# Designing an antibody against an FCD domain-containing protein

The target is an FCD domain-containing protein from Rhodobacterales.

Target sequence: MHDILSLLATLSRPRLLVRAARLGANDYRRHPHLRRLLGSHALPGHGASVMRLLEIEAEFDEQRRSRDAAYSVSDHVEVLSAVMGEARLLRAQLSAGRDAVT

Starting antibody Fv, numbered sequentially along each chain: VH: EVQLVQSGAEVKKPGDSLKISCKGSGYTSTNYYIGWVRQKPGKGLEWMGIIDVFDSVTRYSPSSLGQVSISVDKSISTAYLQWSSLKASDTAMYYCARFERYIVIAPDYEDKEYWGQGTLVTVSS VL: QSVLTQPPSVSAAPGQKVTISCSGSNSNFGGYWMSWYQQLPETAPKLLIYENNQRPSGIPDRFSGSKSGTSATLGITGLQTGDEADYYCGTDLDVDGGMVFGTGTKVTVL

In silico complex, binder last:
Amino acid sequence: MHDILSLLATLSRPRLLVRAARLGANDYRRHPHLRRLLGSHALPGHGASVMRLLEIEAEFDEQRRSRDAAYSVSDHVEVLSAVMGEARLLRAQLSAGRDAVT
Amino acid sequence: EVQLVQSGAEVKKPGDSLKISCKGSGYTSTNYYIGWVRQKPGKGLEWMGIIDVFDSVTRYSPSSLGQVSISVDKSISTAYLQWSSLKASDTAMYYCARFERYIVIAPDYEDKEYWGQGTLVTVSS
Amino acid sequence: QSVLTQPPSVSAAPGQKVTISCSGSNSNFGGYWMSWYQQLPETAPKLLIYENNQRPSGIPDRFSGSKSGTSATLGITGLQTGDEADYYCGTDLDVDGGMVFGTGTKVTVL
Repeated sequence: MHDILSLLATLSRPRLLVRAARLGANDYRRHPHLRRLLGSHALPGHGASVMRLLEIEAEFDEQRRSRDAAYSVSDHVEVLSAVMGEARLLRAQLSAGRDAVT
Repeated sequence: EVQLVQSGAEVKKPGDSLKISCKGSGYTSTNYYIGWVRQKPGKGLEWMGIIDVFDSVTRYSPSSLGQVSISVDKSISTAYLQWSSLKASDTAMYYCARFERYIVIAPDYEDKEYWGQGTLVTVSS
Repeated sequence: QSVLTQPPSVSAAPGQKVTISCSGSNSNFGGYWMSWYQQLPETAPKLLIYENNQRPSGIPDRFSGSKSGTSATLGITGLQTGDEADYYCGTDLDVDGGMVFGTGTKVTVL
């Protein structure tokens, strides 16, 4: 669990992508967005979802860096928005589980 | 505070080589880009290209591709712009600028850009 | 490649408002986020506006930006003699690290 949050704390991307993804994250909802992105009927927990989304996101970023013809900025932004949304929910889950005194 | 200090003015002849520098201070992170902008006498700003200091990947504008080389020495936080053979049309003011990479899950960032003071390059016979 | 077109010059008396237009080409992404730069005589450019209408810390609120479609506008109210400079619009740094500057507008304070 610490490894996931530590990985996220070091993930950097071009500012255009991050800005667009933050706007998309405001409208992020698990049901319609995460099911489509993961291709899964059952939604995983927040930690598992972040890990699977990061694998997908890494493929988009490699496509961007290599100028792959298949690269889609809008698809990359959508995945990043979901990463932000799930990371926010993961933090909230961990805070609720740790009791407010810590 | 981040500062970019560029090397001094240059007076050169056509055919000369030249390497000008842009030295940064005030940060230890490599999560940034260094871009180069030229301004020919009496003209506007023209983007030349950029290097991502994190992964050393460079990109050039169409007019700069094959004409100049952009590089970075991370150990001394210094970026370079280099010509193997200068032309009179390379006479210009050259600025370096620093742009930040953003941490995906961090709070909203204010855009911060830092500009060097410029290096005047004069190429004449 | 695309060119961002600005009027070559605008002028007004101290205290008045000027606006500077910036027109660009179409984009699949719905257009880039636009920035504005001030270049005082013999100085490096200075960022005035980012993300179409956001001001960095230290930029007074008499500078404002807006964007509609592929057109952007910089507004300067309460014009001062110190505002006499060249102004450039620019695209924000794109995903490939590219940037395009506008043709530039000279602001003259009468």

All structures and changes in binding described here come from computation, not experiment.

## The light-chain tryptophan and CDR-H3

The first mutant combines H:I105G and L:W33Y (H: and L: mark the antibody's heavy and light chains; unprefixed residues are the target's). It ranks far lower than the starting design, which remains the reference. In CDR-L1, L:Trp33 lies across Leu16, Arg19, Ala20 and Leu23 of a target helix, whereas the smaller tyrosine reaches only Leu16 and Arg19. In CDR-H3, H:Gly105 trades packing against Leu8 and Ala9 for a backbone hydrogen bond with Leu8. Either loss of nonpolar contact could be responsible.

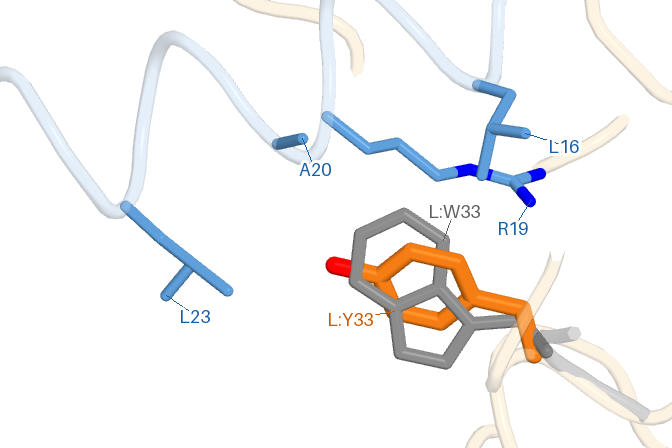
L:W33Y beside Leu16, Arg19, Ala20 and Leu23, with the old side chain gray, the new one orange and target residues blue. Each close-up shows one of several predicted models, with close polar atoms joined by dashes; the discussion ignores those that don't recur across predictions.

With H:N31R and H:P107E, the predicted effect is positive, and this mutant becomes the reference. H:Asn31 in CDR-H1 only grazes Ser12, but the longer arginine hydrogen-bonds to the Thr10 backbone. H:Pro107 offers a backbone hydrogen bond to Arg22, while glutamate instead forms salt bridges with Arg88 and Arg91. An acid suits these basic neighbours, although either mutation may supply the gain.

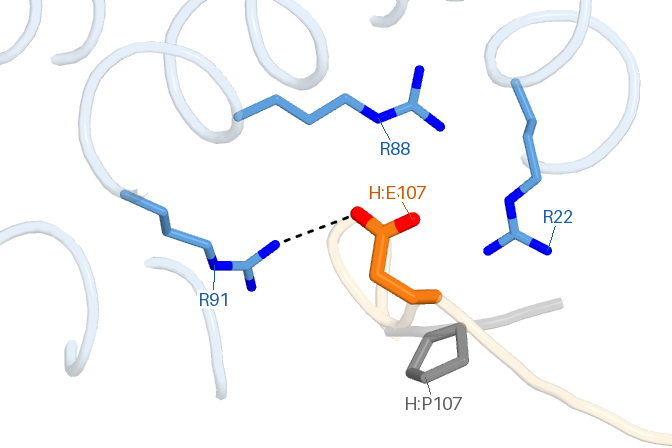
H:P107E with Arg22, Arg88 and Arg91.

A mutant carrying H:Y102F, H:E107S, H:E113D and L:V95I ranks far worse. H:Phe102 keeps the tyrosine's backbone bond with Arg13 and its packing on Arg15 and Val18, adding Arg19. Serine, however, gives up the salt bridges to Arg88 and Arg91, and the shorter H:Asp113 no longer reaches Arg15. In CDR-L3, L:Ile95 holds Leu16 and Leu17 but loses Val73. The broken charge pairs are a plausible cause.

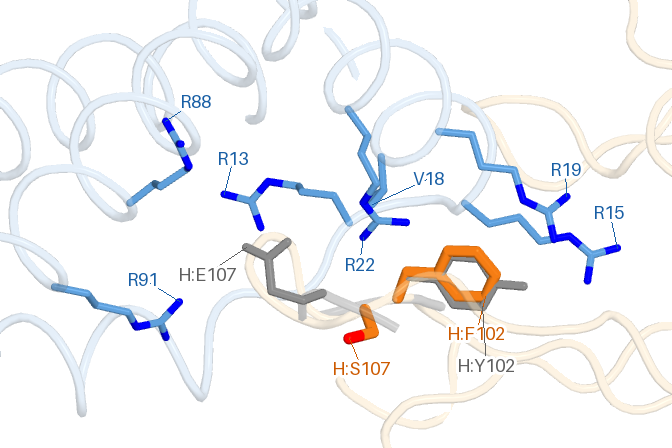
H:Y102F and H:E107S with Arg13, Arg15, Val18, Arg19, Arg22, Arg88 and Arg91.

## CDR-H1, CDR-H2 and their neighbours

Pairing H:Y33E with H:F54P has a large negative predicted effect. Glutamate preserves the tyrosine's packing on Pro14 and adds a hydrogen bond to the Arg15 backbone, while proline loses only a slight touch on Ser12. Elsewhere, H:Arg31 releases Thr10, H:Arg59 stops packing on Arg67, and H:Arg101 loses a hydrogen bond to Ser12. Proline's restricted backbone may distort CDR-H2, but that is an inference.

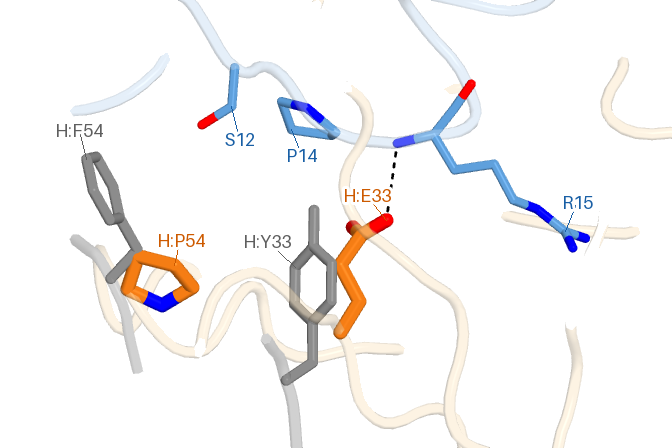
H:Y33E and H:F54P near Ser12, Pro14 and Arg15.

The combination H:R31I, H:Y102N, L:W33F and L:E51Q ranks far below the reference. No reliable binding arrangement emerges, so only the old contacts offer clues. The mutations remove the arginine that bonds to Thr10, take away the ring against Arg15 and Val18, shrink the ring over Leu16 to Leu23, and neutralize the CDR-L2 partner of Arg19.

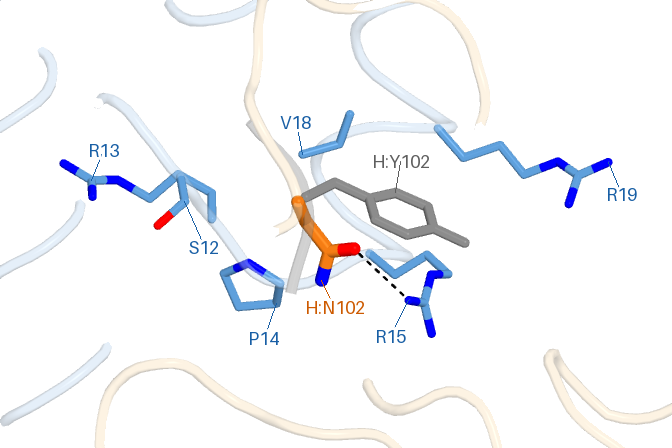
H:Y102N with Ser12, Arg13, Pro14, Arg15, Val18 and Arg19.

H:R31L together with H:D55N ranks much lower, and the model cannot place the antibody with confidence. Leucine has no side-chain donor for the Thr10 backbone. H:Asp55 in the reference lies against Arg65 and pairs with Arg64, a salt bridge that neutral asparagine cannot make. Which change matters more is unresolved.

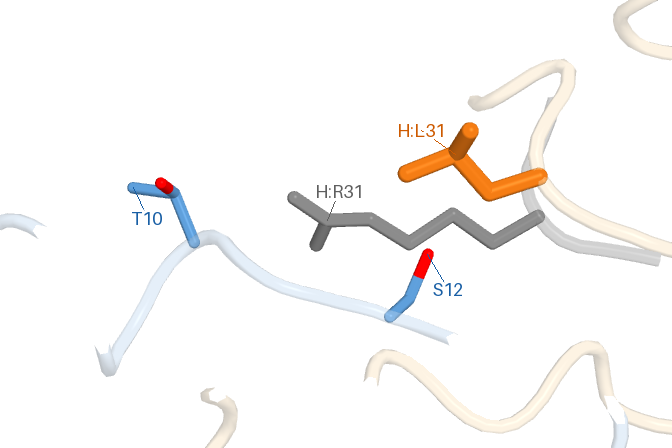
H:R31L, overlaid on the reference structure, near Thr10 and Ser12.

## CDR-H3 along the target's loop and helices

Next, H:I105G is paired with H:Y109D. The mutant ranks higher and becomes the reference. Glycine again exchanges packing on Leu8 and Ala9 for a backbone bond with Leu8, and it keeps the backbone bond to Arg91. H:Tyr109 packs on and hydrogen-bonds to Arg22; aspartate makes a salt bridge there instead, and the H:Ile103 backbone also engages Arg22. Since glycine is acceptable here, L:W33Y becomes the likelier cause of the first mutant's decline, although the backgrounds differ.

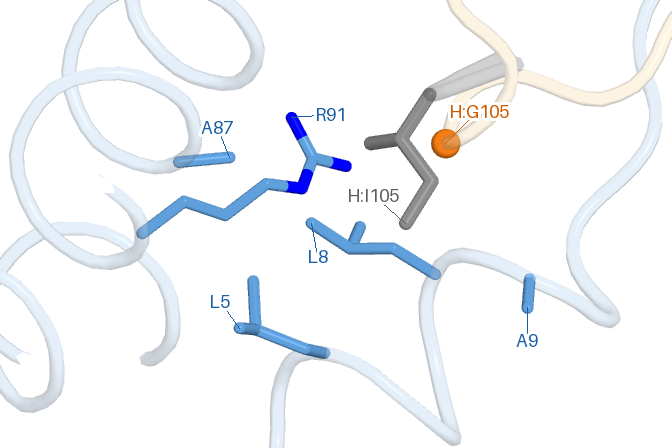
H:I105G among Leu5, Leu8, Ala9, Ala87 and Arg91.

The mutant with H:F54E, H:F99W, H:R101E and L:D92N ranks better, and all its mutations pass into the reference. H:Arg101 sits close to the like charges of Arg13 and Arg64. Glutamate removes that repulsion, still hydrogen-bonds to Ser12, packs along Ser12 to Pro14 and bonds to the Arg13 backbone. H:Trp99 packs on Arg15, which phenylalanine scarcely reaches, while position 54 makes no lasting contact either way.

There are costs: L:Asn92 rests on Leu16 without the aspartate's salt bridges to Arg15 and Arg19, and H:Arg31 leaves Thr10 and lies near Arg65. The charge reversal is an attractive explanation for the net gain, but it is not tested alone.

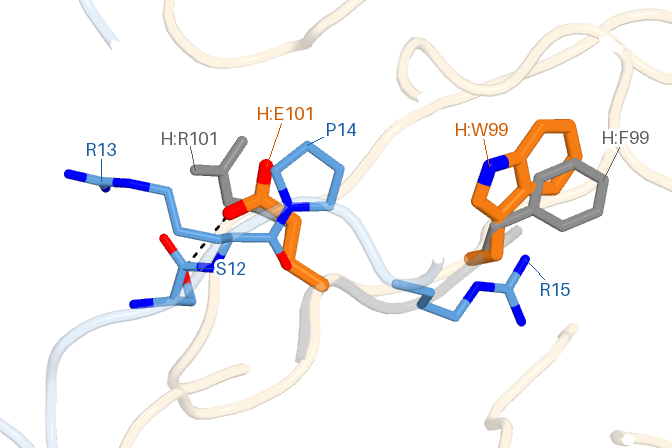
H:R101E and H:F99W beside Ser12, Arg13, Pro14 and Arg15.

For H:W99Q with H:E100W, the predicted effect is strongly negative. Glutamine still packs on Arg15 and adds a hydrogen bond, while H:Trp100 loses the glutamate's faint contact with that residue. Nearby, H:Tyr102 and H:Asp111 lose their polar links to Arg19. Moving the bulky ring by one position may disturb the shape of CDR-H3.

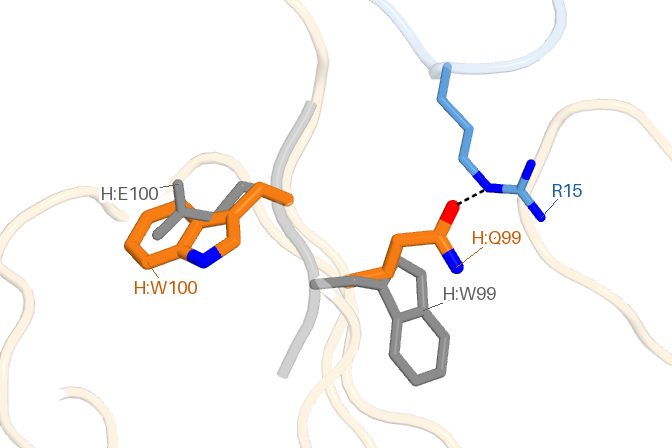
H:W99Q and H:E100W near Arg15.

Introducing H:Y102T, L:G30A, L:N92G and L:V95E gives a mutant that ranks far worse and has no dependable modelled position. Threonine is too small to copy the tyrosine's reach across Arg15, Val18 and Arg19. Glutamate puts a charge where valine meets nonpolar Leu17 and Val73, and L:Gly92 has no side chain for Leu16. L:Gly30 makes no steady contact in the reference.

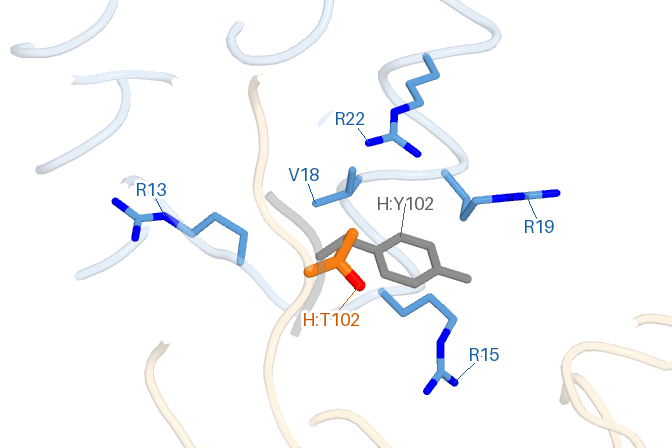
H:Y102T with Arg13, Arg15, Val18, Arg19 and Arg22.

H:R31K plus H:I103Y ranks lower than the reference. Lysine merely moves the positive charge from near Arg65 to near Arg13. Tyrosine keeps the backbone bond to Arg22 but packs on Thr10 and Ser12 instead of Ala9, and H:Glu101 loses its bond to the Arg13 backbone. The larger ring may crowd this stretch of the target.

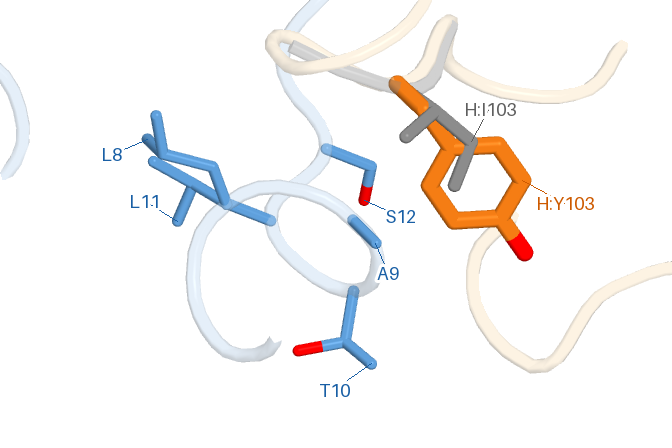
H:I103Y beside Leu8, Ala9, Thr10, Leu11 and Ser12.

A large drop in rank follows H:R59G, H:V104A, H:G105S and H:D111Y. H:Val104 nestles against Leu11, Ser12, Arg13 and Leu80, whereas alanine retains only Leu11, backbone bond included. H:Ser105 still bonds to the Leu8 backbone but loses Arg91. H:Tyr111 packs on Arg15 without the salt bridges to Arg15 and Arg19, and H:Gly59 gives up both packing and repulsion at Arg67. Underfilling the valine's site probably contributes.

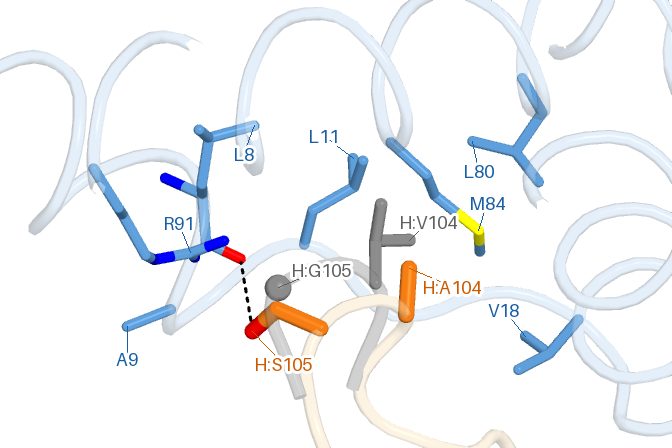
H:V104A and H:G105S with Leu8, Ala9, Leu11, Val18, Leu80, Met84 and Arg91.

## Around Arg15, Arg19 and Arg22

When H:D109E accompanies L:W33S, the mutant ranks worse. Either acid at position 109 pairs with Arg22, so little changes there. Serine hydrogen-bonds to Arg19 but abandons the tryptophan's packing on Leu16, Arg19, Ala20 and Leu23. This suggests that a polar bond is a poor substitute for covering the helix face.

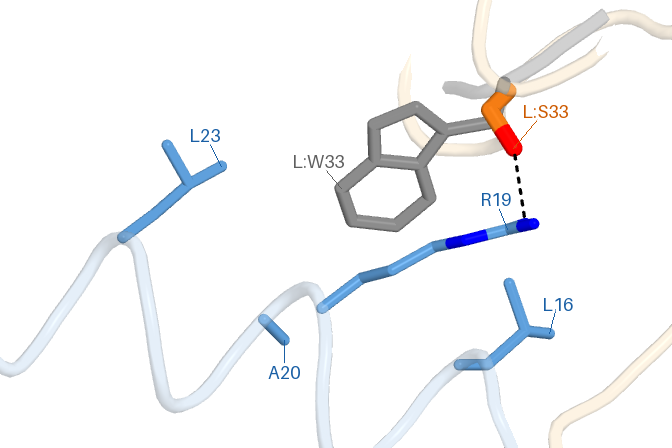
L:W33S facing Leu16, Arg19, Ala20 and Leu23.

H:D111I and L:F29Y leave the ranking essentially unchanged, and the reference is kept. Isoleucine packs on Arg15 but cannot form the salt bridges to Arg15 and Arg19. L:Glu51 picks up a salt bridge with Arg15, which may compensate, and neither ring at L:29 holds a contact. The charge of H:Asp111 thus appears dispensable, so its lost pairings are an unlikely sole explanation for earlier declines.

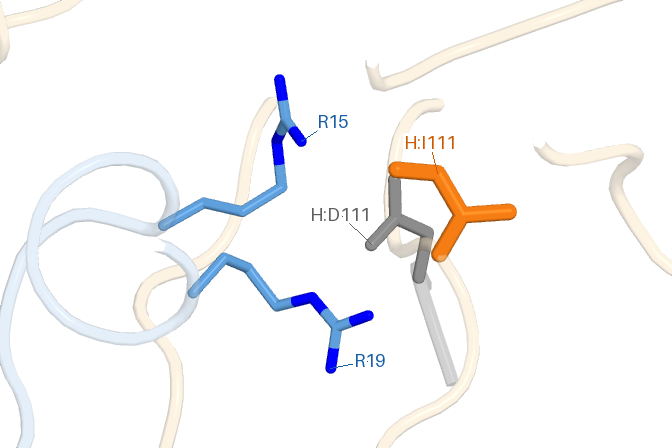
H:D111I next to Arg15 and Arg19.

The predicted effect of H:V104S with H:E107G is large and negative, leaving the complex too uncertain to read new contacts. Serine puts a small polar group where valine packs against Leu11 and Leu80, and glycine removes the acid paired with Arg91. Both positions have been trimmed before in mutants that rank far lower, but never in isolation.

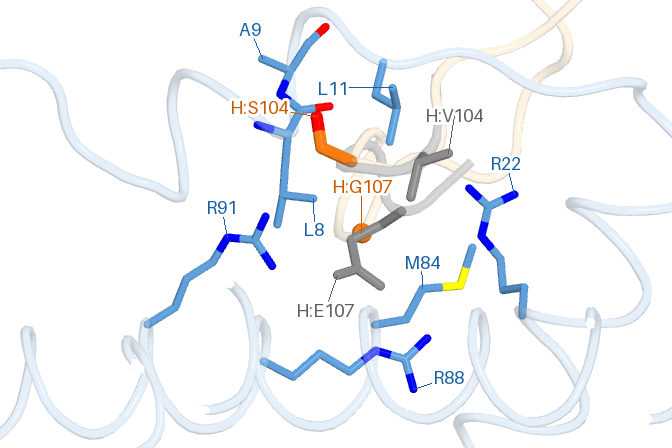
H:V104S and H:E107G with Leu8, Ala9, Leu11, Arg22, Met84, Arg88 and Arg91.

A mutant bearing H:E100N, H:E101N, H:A106P and L:D94Y ranks far lower, with no trustworthy placement on the target. H:Asn101 is shorter than the glutamate that follows Ser12 to Pro14, and proline may constrain the backbone through which H:Ala106 bonds to Arg22. H:Glu100 and L:Asp94 only brush Arg15 and Leu16, respectively, but replacing them also removes negative charge facing an arginine-rich surface.

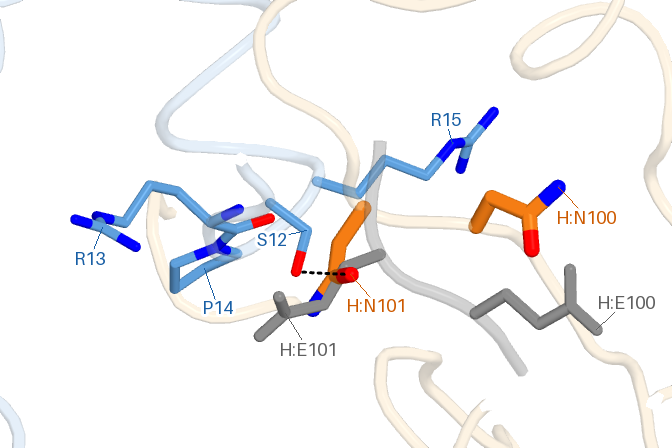
H:E101N and H:E100N near Ser12, Arg13, Pro14 and Arg15.

## The Arg65 edge and other contact sites

Together, H:D55Y, H:I103F, H:E113W and L:W33Y rank far worse, and the antibody shifts on the target. H:Tyr55 packs on Arg65, which the aspartate now hardly meets. H:Phe103 moves from Ala9 to Thr10 and Ser12, as tyrosine does at this position. H:Trp113 forfeits the salt bridge with Arg15, and L:Tyr33 again leaves Ala20 and Leu23 uncovered. Several contact changes from earlier low-ranking mutants therefore coincide here.

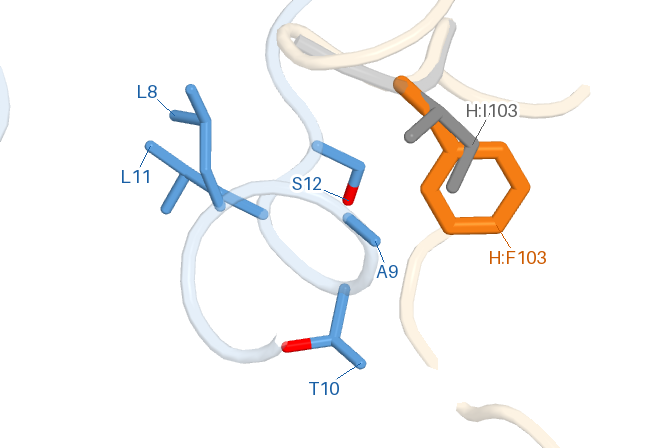
H:I103F beside Leu8, Ala9, Thr10, Leu11 and Ser12.

With H:D55F and H:D108H, the predicted effect is about neutral, so the reference stands. Phenylalanine gains packing on Arg65, while histidine, like the aspartate it replaces, only skims Arg22. Elsewhere, L:Asp96 gains contact with Arg64 and L:Asn92 loses Leu16. An aromatic ring at H:55 seems tolerated, which points to the other mutations in the preceding mutant.

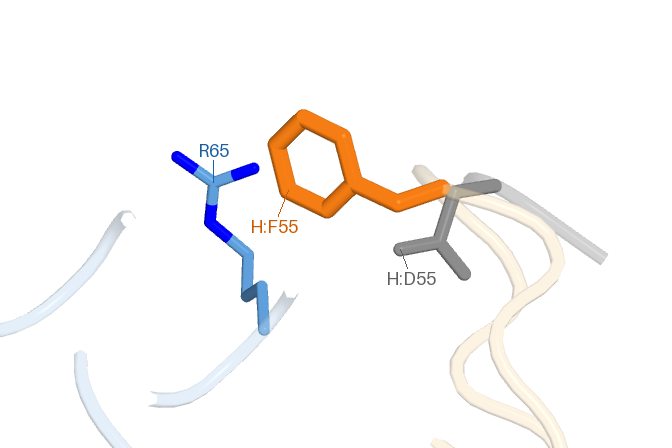
H:D55F next to Arg65.

## The interface as a whole

The best design carries H:N31R, H:F54E, H:F99W, H:R101E, H:I105G, H:P107E, H:Y109D and L:D92N. It ranks far higher than the starting antibody, and its interface is predicted with confidence.

Final sequence: VH: EVQLVQSGAEVKKPGDSLKISCKGSGYTSTRYYIGWVRQKPGKGLEWMGIIDVEDSVTRYSPSSLGQVSISVDKSISTAYLQWSSLKASDTAMYYCARWEEYIVGAEDDEDKEYWGQGTLVTVSS VL: QSVLTQPPSVSAAPGQKVTISCSGSNSNFGGYWMSWYQQLPETAPKLLIYENNQRPSGIPDRFSGSKSGTSATLGITGLQTGDEADYYCGTNLDVDGGMVFGTGTKVTVL

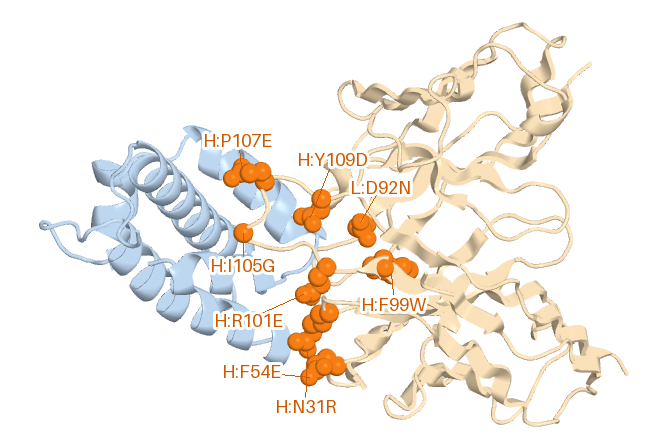
The final complex, with the target pale blue, the antibody pale orange and side chains that differ from the start shown as orange spheres.

The predictions favor a binder that meets this target's arginines with acids and covers the nonpolar patches between them. Because the mutations come in groups, each preference is an inference. CDR-H3 carries most of the interface, with H:Glu101 along Ser12 to Pro14, H:Glu107 at Arg91, H:Asp109 at Arg22 and H:Glu113 at Arg15. Not every acid is needed: designs lacking one at H:55, H:108, H:111 or L:92 can rank as well or better.

The favored packing comes from a ring at H:102 against Arg15, Val18 and Arg19, tryptophan at H:99 against Arg15, and branched aliphatic residues at H:103 by Ala9, H:104 by Leu11 and Leu80, and L:95 by Leu17 and Val73. Glycine suits H:105, where the backbone makes the bonds. L:33 appears to need the full breadth of tryptophan across Leu16 to Leu23.

The predictions argue against smaller side chains at L:33, H:102 or H:104, aromatic rings at H:103, loss of the acids at H:107 and H:113, and a positive charge at H:101 beside Arg13.